Target: UDP-4-amino-4,6-dideoxy-N-acetyl-beta-L-altrosamine N-acetyltransferase

Target sequence: MNRKVIFKDLTEVPALAPLILKWRNSPEVRAQMLRQHLISEEEHARWLETVSKAGASTFVRVAFWGDRPFGVVNLSDVDRAFSCALWGLYIGEPDLRGRGLGKALLAHLLFWGFEELSLYRLYASVLEKNTAAQVLYGKAGFRDEGVWKGHVLTERGRQDLLWVGMTAPEWPRYREKAKNWLL

Starting binder, the first working design: SFFSFFSGGGLTPEERARRRRLLRNILKDIYTPENRASLVKILAERGIELPPDATFEEAIRIVEENLDSMDDDDVFDVMEALAGLANLNQ

Modelled complex:
């Protein structure tokens, strides 16, 4: 990375909420999501309320490249009793895909979950057809944990849903690689 | 372990099947006349020779055979480069 990537909690940048809706409704982002329907303004407003309330179990950070917001990382279903979270990420700005910025998003997420929050386990799902994400997650050290056959219904038919995970004892092995992705 | 999913030999049958499926999904998007030069270049830079008349199925077999002899870093490099081509070309 030649330019610094920084992260702000969505609650610190509420003016970006319309941009997040625009990103989520773009064809490229929708194609990689579990739920691919167009999101209404009402549905988006309910989601924003969920992430802003006291005791929320979903946390959203917006990634900036310089002054430009470009993507999202999130931790969801954060469970303090089991010390785990589901995670997600995407690049919303089309011209910034394919430039290595996905690595910066994933690296931040790993430090956020394992080091800021001291979680024991991070896990996610990925569509069978989302090959770029599968490769990225593998490079970061995520293990395959299962397949839900035909689980996702898309406009192009059913896709398998793949599951990946990493635990805190595994994280140190990949930490230096992830740190280099942020710098 | 997940490391063996992307690394060369020593994979379980299930891990090998998953790697083949991932490779097939990547290649089907880029195994086209317009991508041929880029695909051949990416593979050749990584020590993988793709015959000019290779079919799609032959290309999968050739890439897999070469991945079996590579260390983890080289396997990840190949897979990342191929997935990157899929994302750049329509």
């Amino acid at each position: 990375m030649n330019r610094k990537v920084i992260f702000k909690d969505l609650t610190e940048v509420p003016a970006l909420a319309p941009l997040i809706l625009k990103w989520r409704n773009s064809p490229e982002v929708r194609a990689q999501m579990l739920r691919q329907h167009l999101i209404s303004e009402e549905e988006h407003a309910r989601w924003l309320e969920t992430v802003s309330k006291a005791g929320a179990s979903t946390f959203v950070r917006v990634a900036f490249w310089g002054d430009r917001p470009f993507g999202v990382v999130n931790l969801s279903d954060v469970d303090r009793a089991f010390s785990c979270a589901l995670w997600g990420l995407y690049i919303g700005e089309p011209d910034l895909r394919g430039r290595g910025l996905g690595k910066a998003l994933l690296a931040h997420l790993l430090f956020w979950g394992f080091e800021e929050l001291s979680l024991y386990r991070l896990y996610a799902s990925v569509l069978e057809k989302n090959t770029a994400a599968q490769v990225l997650y593998g490079k970061a050290g995520f293990r395959d944990e299962g397949v839900w056959k035909g689980h996702v219904l898309t406009e192009r038919g059913r896709q398998d849903l793949l599951w990946v995970g990493m635990t805190a004892p595994e994280w140190p092995r990949y930490r230096e690689k992830a740190k280099n992705w942020l710098l | 372990s997940f490391f063996s999913f992307f690394s060369g030999g020593g994979l379980t049958p299930e891990e090998r099947a998953r790697r083949r499926r991932l490779l097939r999904n990547i290649l089907k998007d880029i195994y086209t006349p317009e991508n041929r030069a880029s695909l051949v270049k990416i593979l050749a830079e990584r020590g993988i020779e793709l015959p000019p008349d290779a079919t799609f199925e032959e290309a999968i077999r050739i890439v897999e055979e070469n991945l079996d002899s590579m260390d983890d870093d080289d396997v990840f490099d190949v897979m990342e480069a191929l997935a990157g081509l899929a994302n750049l070309n329509q």

Every structure and every binding outcome described here is a computer prediction, and none has been measured.

## Leu22 and Asn25

Describe how the p.Leu22Arg + p.Asn25Arg mutant, with two changes on binder helix 2, binds the target compared with the working design.

Prediction: It binds far more weakly than the working design, which stays unchanged. In that design, binder Leu22 rests against target Thr131 and Gln134, while binder Asn25 only grazes target Glu128, Lys129 and Thr131. The model finds no reliable placement for the mutant, so any new arginine contacts cannot be read. A likely factor is that a long, charged side chain replaces a greasy one at position 22, but the pair does not show how much each mutation costs.

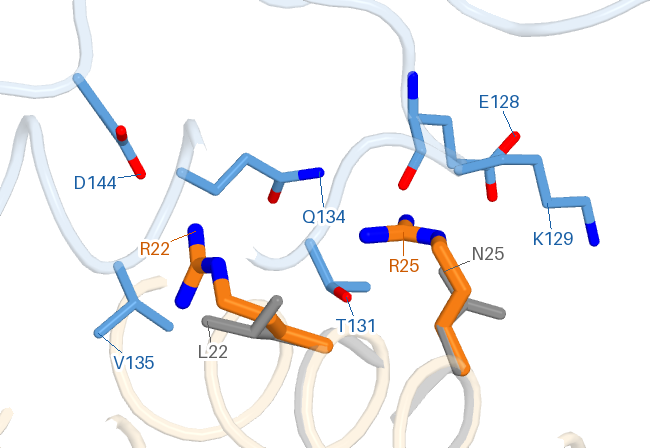
Close-up of p.Leu22Arg + p.Asn25Arg, with the mutant laid onto the earlier design's pose: old side chains gray, new ones orange, and target residues Glu128, Lys129, Thr131, Gln134, Val135 and Asp144 blue. The close-ups each come from a single predicted structure, whose polar contacts are dashed; the text counts only contacts that most of the models share.

## Phe76

Is p.Phe76Trp, on binder helix 5, an upgrade?

Prediction: Yes, an upgrade, and a clear one; Trp76 becomes part of the working design. Phe76 touches target Gly138 and Lys139. Trp76 keeps both contacts and adds target Val135, as the binder settles into a slightly different pose. The shift costs the contact between binder Phe2 and target Asp144. Tryptophan's larger aromatic surface probably covers this patch of the target better.

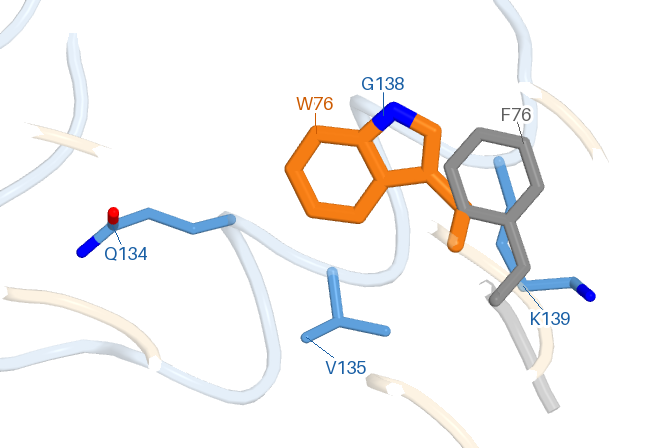
Close-up of p.Phe76Trp with target residues Gln134, Val135, Gly138 and Lys139.

## Trp76, to leucine

Would the p.Trp76Leu mutant be a stronger or a weaker candidate for binding the target?

Prediction: Much weaker, it seems, so Trp76 stays. Leu76 still touches target Gly138 and Lys139 but no longer reaches target Val135. The pose moves, and binder Met79 loses its own contact with Val135. Binder Arg18 picks up target Val147, which does not appear to make up the difference. Leucine is greasy too, but it is smaller and has no aromatic ring, which probably leaves the patch less well covered.

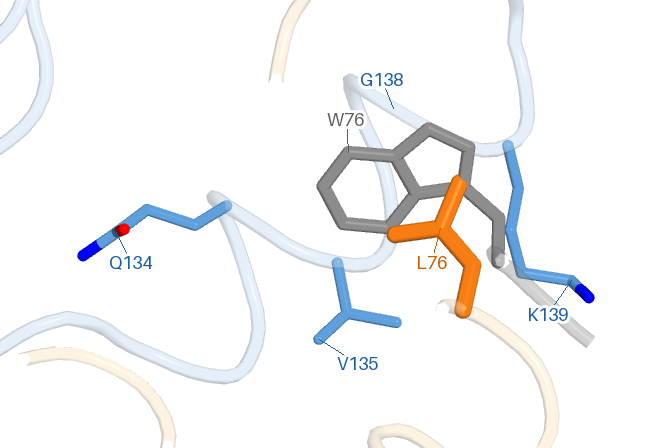
Close-up of p.Trp76Leu with target residues Gln134, Val135, Gly138 and Lys139.

## Phe6 and Asp77

Assess whether the p.Phe6Tyr + p.Asp77Lys mutant, changed on binder helices 1 and 5, is likely to gain or lose affinity for the target.

Prediction: Likely neither; affinity probably holds, and the working design is kept as it is. Position 6 has no steady contact with the target before or after. Binder Asp77 forms a salt bridge with target Lys139, and Lys77 gives that up, leaving only a faint touch between two positive charges. In the shifted pose, the side chains of binder Arg18 and Trp76 gain hydrogen bonds to the backbone of target Gly146 and Gly138. Those gains may offset the lost salt bridge.

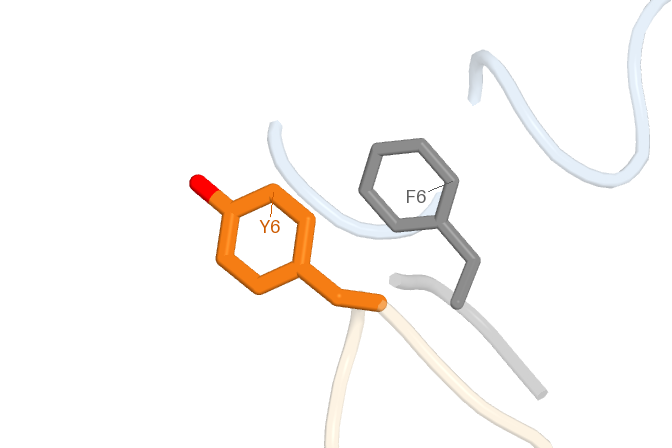
Close-up of p.Phe6Tyr, with the old binder laid onto the new pose and no target residue close enough to be drawn.

## Arg18 and Leu22

Describe how the p.Arg18Glu + p.Leu22Ala mutant, altered twice on binder helix 2, binds the target compared with the working design.

Prediction: It binds far more weakly, and the working design stands. Before the change, binder Arg18 lies against target Asp144 and forms a salt bridge with it, while binder Leu22 covers target Thr131, Gln134 and Val135. The mutant has no dependable predicted pose. Glutamate would bring a negative charge towards the negative Asp144, and alanine offers much less greasy surface than leucine. Either could plausibly hurt, and the pair does not separate them.

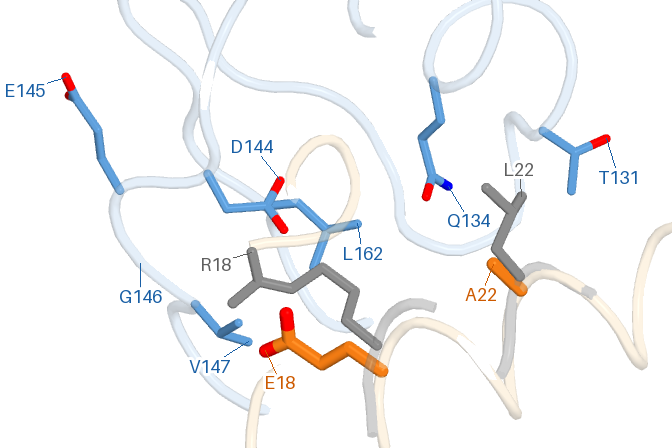
Close-up of p.Arg18Glu + p.Leu22Ala, with the mutant laid onto the earlier design's pose, and target residues Thr131, Gln134, Asp144, Glu145, Gly146, Val147 and Leu162.

## Ser69 and Trp76

Is p.Ser69Lys + p.Trp76Phe, on binder helices 4 and 5, an upgrade?

Prediction: No, a downgrade, so neither mutation is adopted. Position 69 makes no steady contact with the target as serine or as lysine. Phe76 holds on to target Gly138 and Lys139 but loses target Val135, and the pose shifts. This fits the earlier gain from the opposite swap, phenylalanine to tryptophan, made on its own. The smaller ring is the likelier cause, though a contribution from Lys69 cannot be excluded.

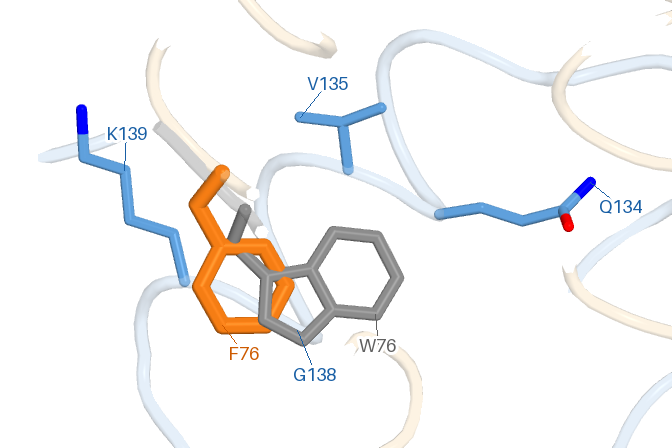
Close-up of p.Trp76Phe with target residues Gln134, Val135, Gly138 and Lys139.

## Met79

Would the p.Met79Val mutant, changed on binder helix 5, be a stronger or a weaker candidate for binding the target?

Prediction: Much weaker, it seems, and Met79 is retained. Methionine rests firmly against target Val135, whereas valine only grazes it. Both side chains are greasy, so the likely difference is length: valine is shorter and fills less of the space beside Val135.

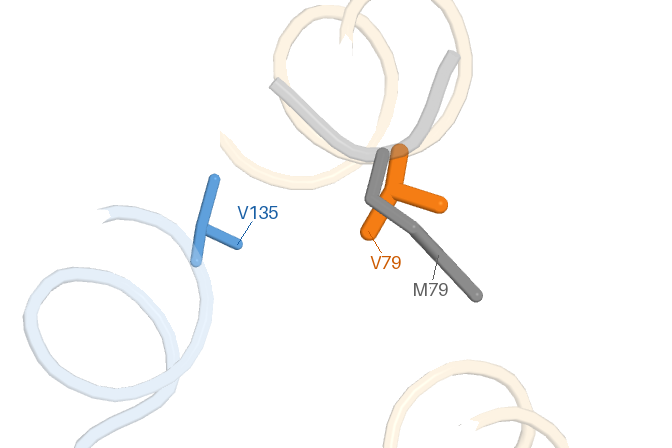
Close-up of p.Met79Val with target residue Val135.

## Arg18 and Glu80

Assess whether the p.Arg18Lys + p.Glu80Asp mutant, with one change on binder helix 2 and one on helix 5, is likely to gain or lose affinity for the target.

Prediction: Likely to lose affinity, by a clear margin, so the working design carries on. Both mutations preserve charge. Even so, Lys18 stays beside target Asp144 without the salt bridge that Arg18 makes. Asp80 keeps its salt bridge with target Lys139 but loses the one Glu80 makes with target Lys103. Aspartate's shorter side chain may explain that second loss. The two effects arrive together, along with a shifted pose, so neither can be blamed alone.

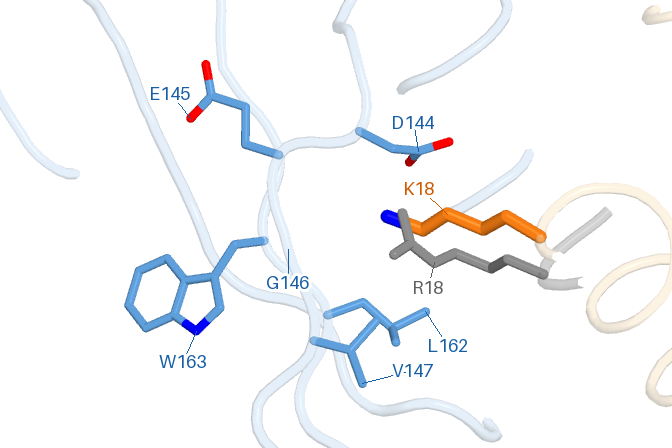
Close-up of p.Arg18Lys with target residues Asp144, Glu145, Gly146, Val147, Leu162 and Trp163.

## Leu22, to arginine

Describe how the p.Leu22Arg mutant, now without any change at Asn25, binds the target compared with the working design.

Prediction: It binds more weakly, and Leu22 remains. Arg22 gives up the contacts with target Thr131, Gln134 and Val135. In return its side chain forms a hydrogen bond to the backbone of target Phe142 and a salt bridge with target Asp144. However, binder Arg18 loses its own salt bridge with Asp144 and ends up near target Arg143, a like charge. The new arginine therefore seems to displace a good polar contact as well as removing a greasy one.

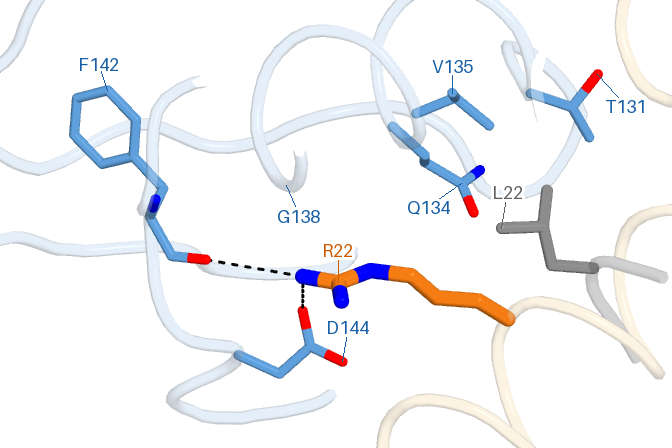
Close-up of p.Leu22Arg with target residues Thr131, Gln134, Val135, Gly138, Phe142 and Asp144.

## Leu22, to histidine

Is p.Leu22His an upgrade?

Prediction: No, a severe downgrade, so leucine keeps its place. Leu22 covers target Thr131, Gln134 and Val135, but the histidine mutant has no trustworthy pose from which to read replacements. Histidine is more polar than leucine, which probably makes it a poor substitute for greasy contact here.

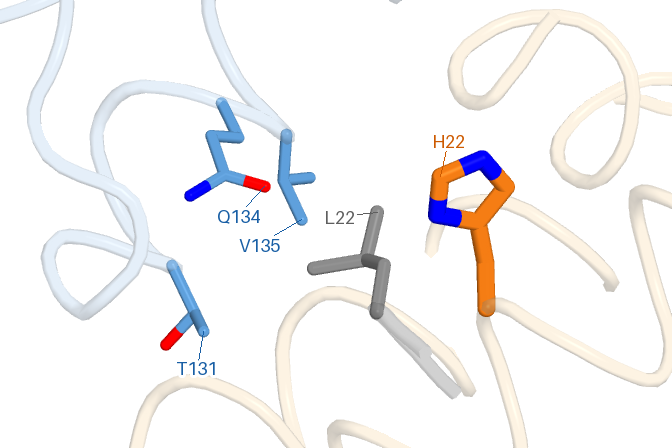
Close-up of p.Leu22His with target residues Thr131, Gln134 and Val135.

## Ile26 and Glu80

Would the p.Ile26Asp + p.Glu80Asp mutant, changed on binder helices 2 and 5, be a stronger or a weaker candidate for binding the target?

Prediction: Much weaker, it seems, and neither mutation is taken up. Binder Ile26 sits against target Thr131, and binder Glu80 bridges target Lys103 and Lys139. With both changed, the predicted placement is too uncertain to interpret. Putting a negative charge where a greasy side chain sat is a plausible source of trouble, but the shortened residue 80 may contribute too.

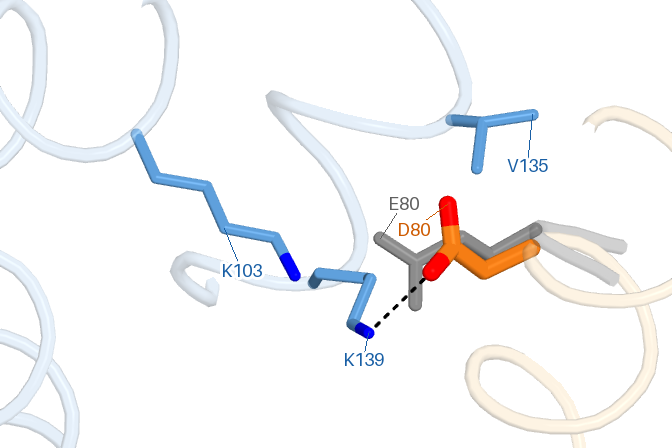
Close-up of p.Glu80Asp with target residues Lys103, Val135 and Lys139.

## Asn25 and Trp76

Assess whether the p.Asn25His + p.Trp76Tyr mutant, altered on binder helices 2 and 5, is likely to gain or lose affinity for the target.

Prediction: Likely to lose a great deal of affinity, so the working design stays put. The contacts do not explain why. His25 gains a hydrogen bond to target Glu128, where Asn25 had only a light touch. Tyr76 still reaches target Val135, Gly138 and Lys139, just as Trp76 does. The pose shifts, and tyrosine is smaller than tryptophan, but the cause remains open.

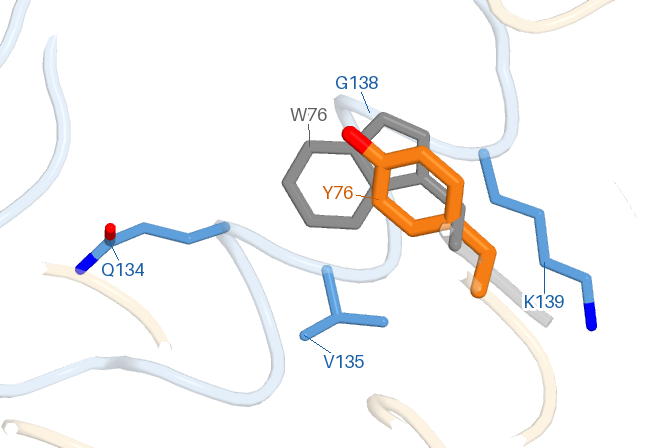
Close-up of p.Trp76Tyr with target residues Gln134, Val135, Gly138 and Lys139.

## Phe3 and Ala83

Describe how the p.Phe3Asn + p.Ala83Val mutant, with changes on binder helices 1 and 5, binds the target compared with the working design.

Prediction: It binds far more tightly, and both mutations enter the working design. Position 3 has no steady contact with the target before or after. Ala83 merely brushes target Val135, while Val83 rests against target Thr131, Ala132 and Val135. Elsewhere, binder Glu15 gains a salt bridge with target Arg143, and the side chain of binder Arg18 gains a hydrogen bond to the backbone of target Gly146. Valine's extra greasy surface is a likely contributor, but no mutant tests it apart from Asn3.

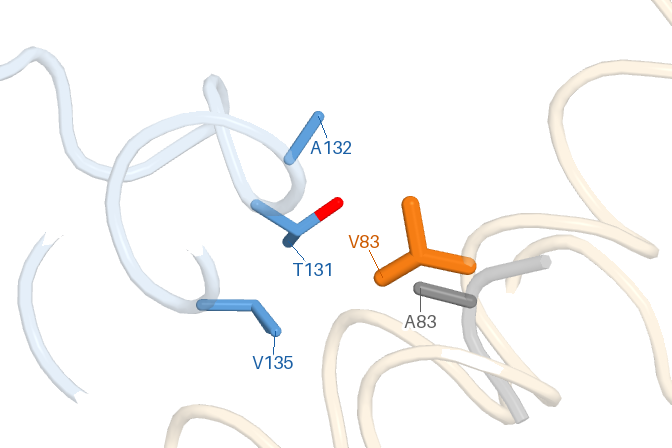
Close-up of p.Ala83Val with target residues Thr131, Ala132 and Val135.

## Leu22 and Glu80

Is p.Leu22Phe + p.Glu80Asp, on binder helices 2 and 5, an upgrade?

Prediction: No, a steep downgrade, and the working design is kept. Phe22 touches target Thr131 and Gln134 as leucine does, and even adds target Val135. Asp80 keeps target Lys139 but loses the salt bridge with target Lys103. As the pose shifts, binder Glu15 loses its salt bridge with target Arg143, and binder Arg18 loses its contact with target Asp144 and its hydrogen bond to Gly146. Phenylalanine's bulk may disturb the fit, though Asp80 could share the blame.

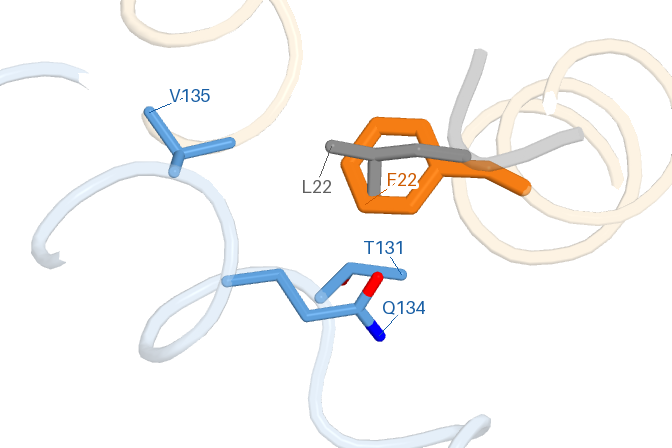
Close-up of p.Leu22Phe with target residues Thr131, Gln134 and Val135.

## Thr12 and Trp76

Would the p.Thr12Asp + p.Trp76Thr mutant, changed in a binder loop and on helix 5, be a stronger or a weaker candidate for binding the target?

Prediction: Much weaker, it seems, so both original residues stay. Position 12 has no steady target contact in either form. Thr76 keeps only target Lys139, losing Val135 and Gly138. The pose also moves: binder Glu15 loses its salt bridge with target Arg143, Arg18 leaves target Leu162, and Arg21 leaves target Glu128. Binder Asn3 gains target Tyr174. Threonine's small, partly polar side chain probably cannot replace tryptophan's broad surface.

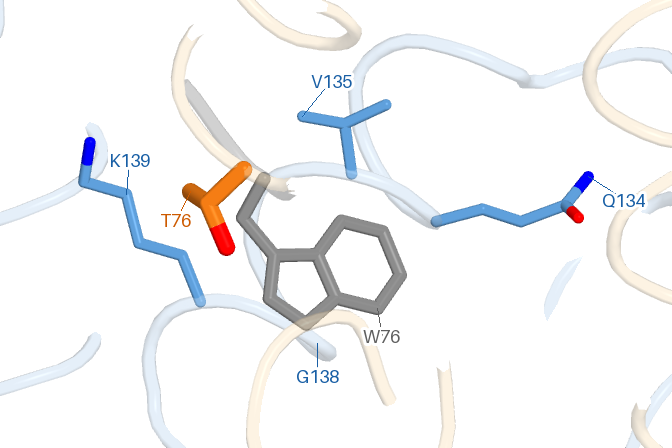
Close-up of p.Trp76Thr with target residues Gln134, Val135, Gly138 and Lys139.

## Glu80

Assess whether the p.Glu80Pro mutant, changed within binder helix 5, is likely to gain or lose affinity for the target.

Prediction: Likely to lose affinity, and heavily, so Glu80 remains. Both of its salt bridges, with target Lys103 and Lys139, disappear, and Pro80 touches target Val135 instead. Farther away, binder Glu15 loses target Arg143, and Arg18 loses target Leu162 and its hydrogen bond to Gly146. Proline has no charge to offer and tends to disrupt helices, so both effects may be at work.

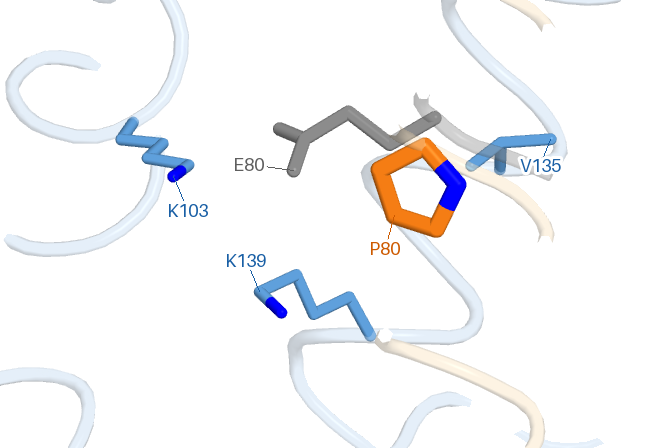
Close-up of p.Glu80Pro with target residues Lys103, Val135 and Lys139.

## The overall best

The best design overall is the starting binder with p.Phe3Asn + p.Phe76Trp + p.Ala83Val. It is predicted to bind far more tightly than the start, through a confidently modelled interface.

Final binder sequence: SFNSFFSGGGLTPEERARRRRLLRNILKDIYTPENRASLVKILAERGIELPPDATFEEAIRIVEENLDSMDDDDVWDVMEALVGLANLNQ

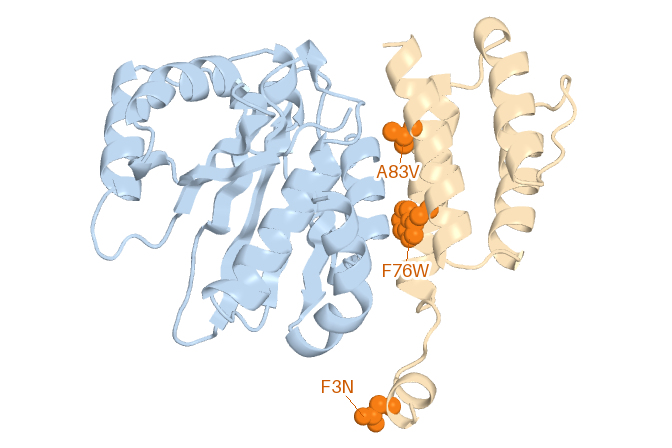
The whole final complex, with the target pale blue, the binder pale orange, and the side chains that differ from the start shown as orange spheres.

## What this target wants from a binder

The predictions favor two binder helices working together, helix 2 and helix 5, each combining greasy contacts with well-placed charges.

On helix 5, position 76 favors tryptophan against target Val135, Gly138 and Lys139. Phenylalanine, leucine, tyrosine and threonine all fare worse, though only the phenylalanine-to-tryptophan and tryptophan-to-leucine swaps are tested alone. Position 79 favors methionine over the shorter valine, and position 83 appears to suit valine, with the doubt that Asn3 arrived alongside it. Position 80 favors glutamate, which can pair with both target Lys103 and Lys139. Proline is a poor choice there, and aspartate appears only in losing pairs. Asp77 also pairs with Lys139, but seems less critical.

On helix 2, position 22 favors leucine. Arginine and histidine fail alone, while alanine and phenylalanine fail in company, so both greasiness and size seem to matter. Position 18 favors arginine, facing target Asp144; lysine and glutamate both do worse, though never tested alone. Ile26 supplies a greasy contact with target Thr131, and aspartate there is best avoided, again on the evidence of a pair. Glu15 and Arg21 add salt bridges, with target Arg143 and with target Glu128 and Asp160, but neither has been varied.

In short, the predictions favor broad greasy side chains near target Val135 and Thr131, negative ones near Lys103 and Lys139, and arginine near Asp144. They warn against placing charge in the greasy patch, and against assuming that a mutation which keeps its local contacts will keep its predicted affinity.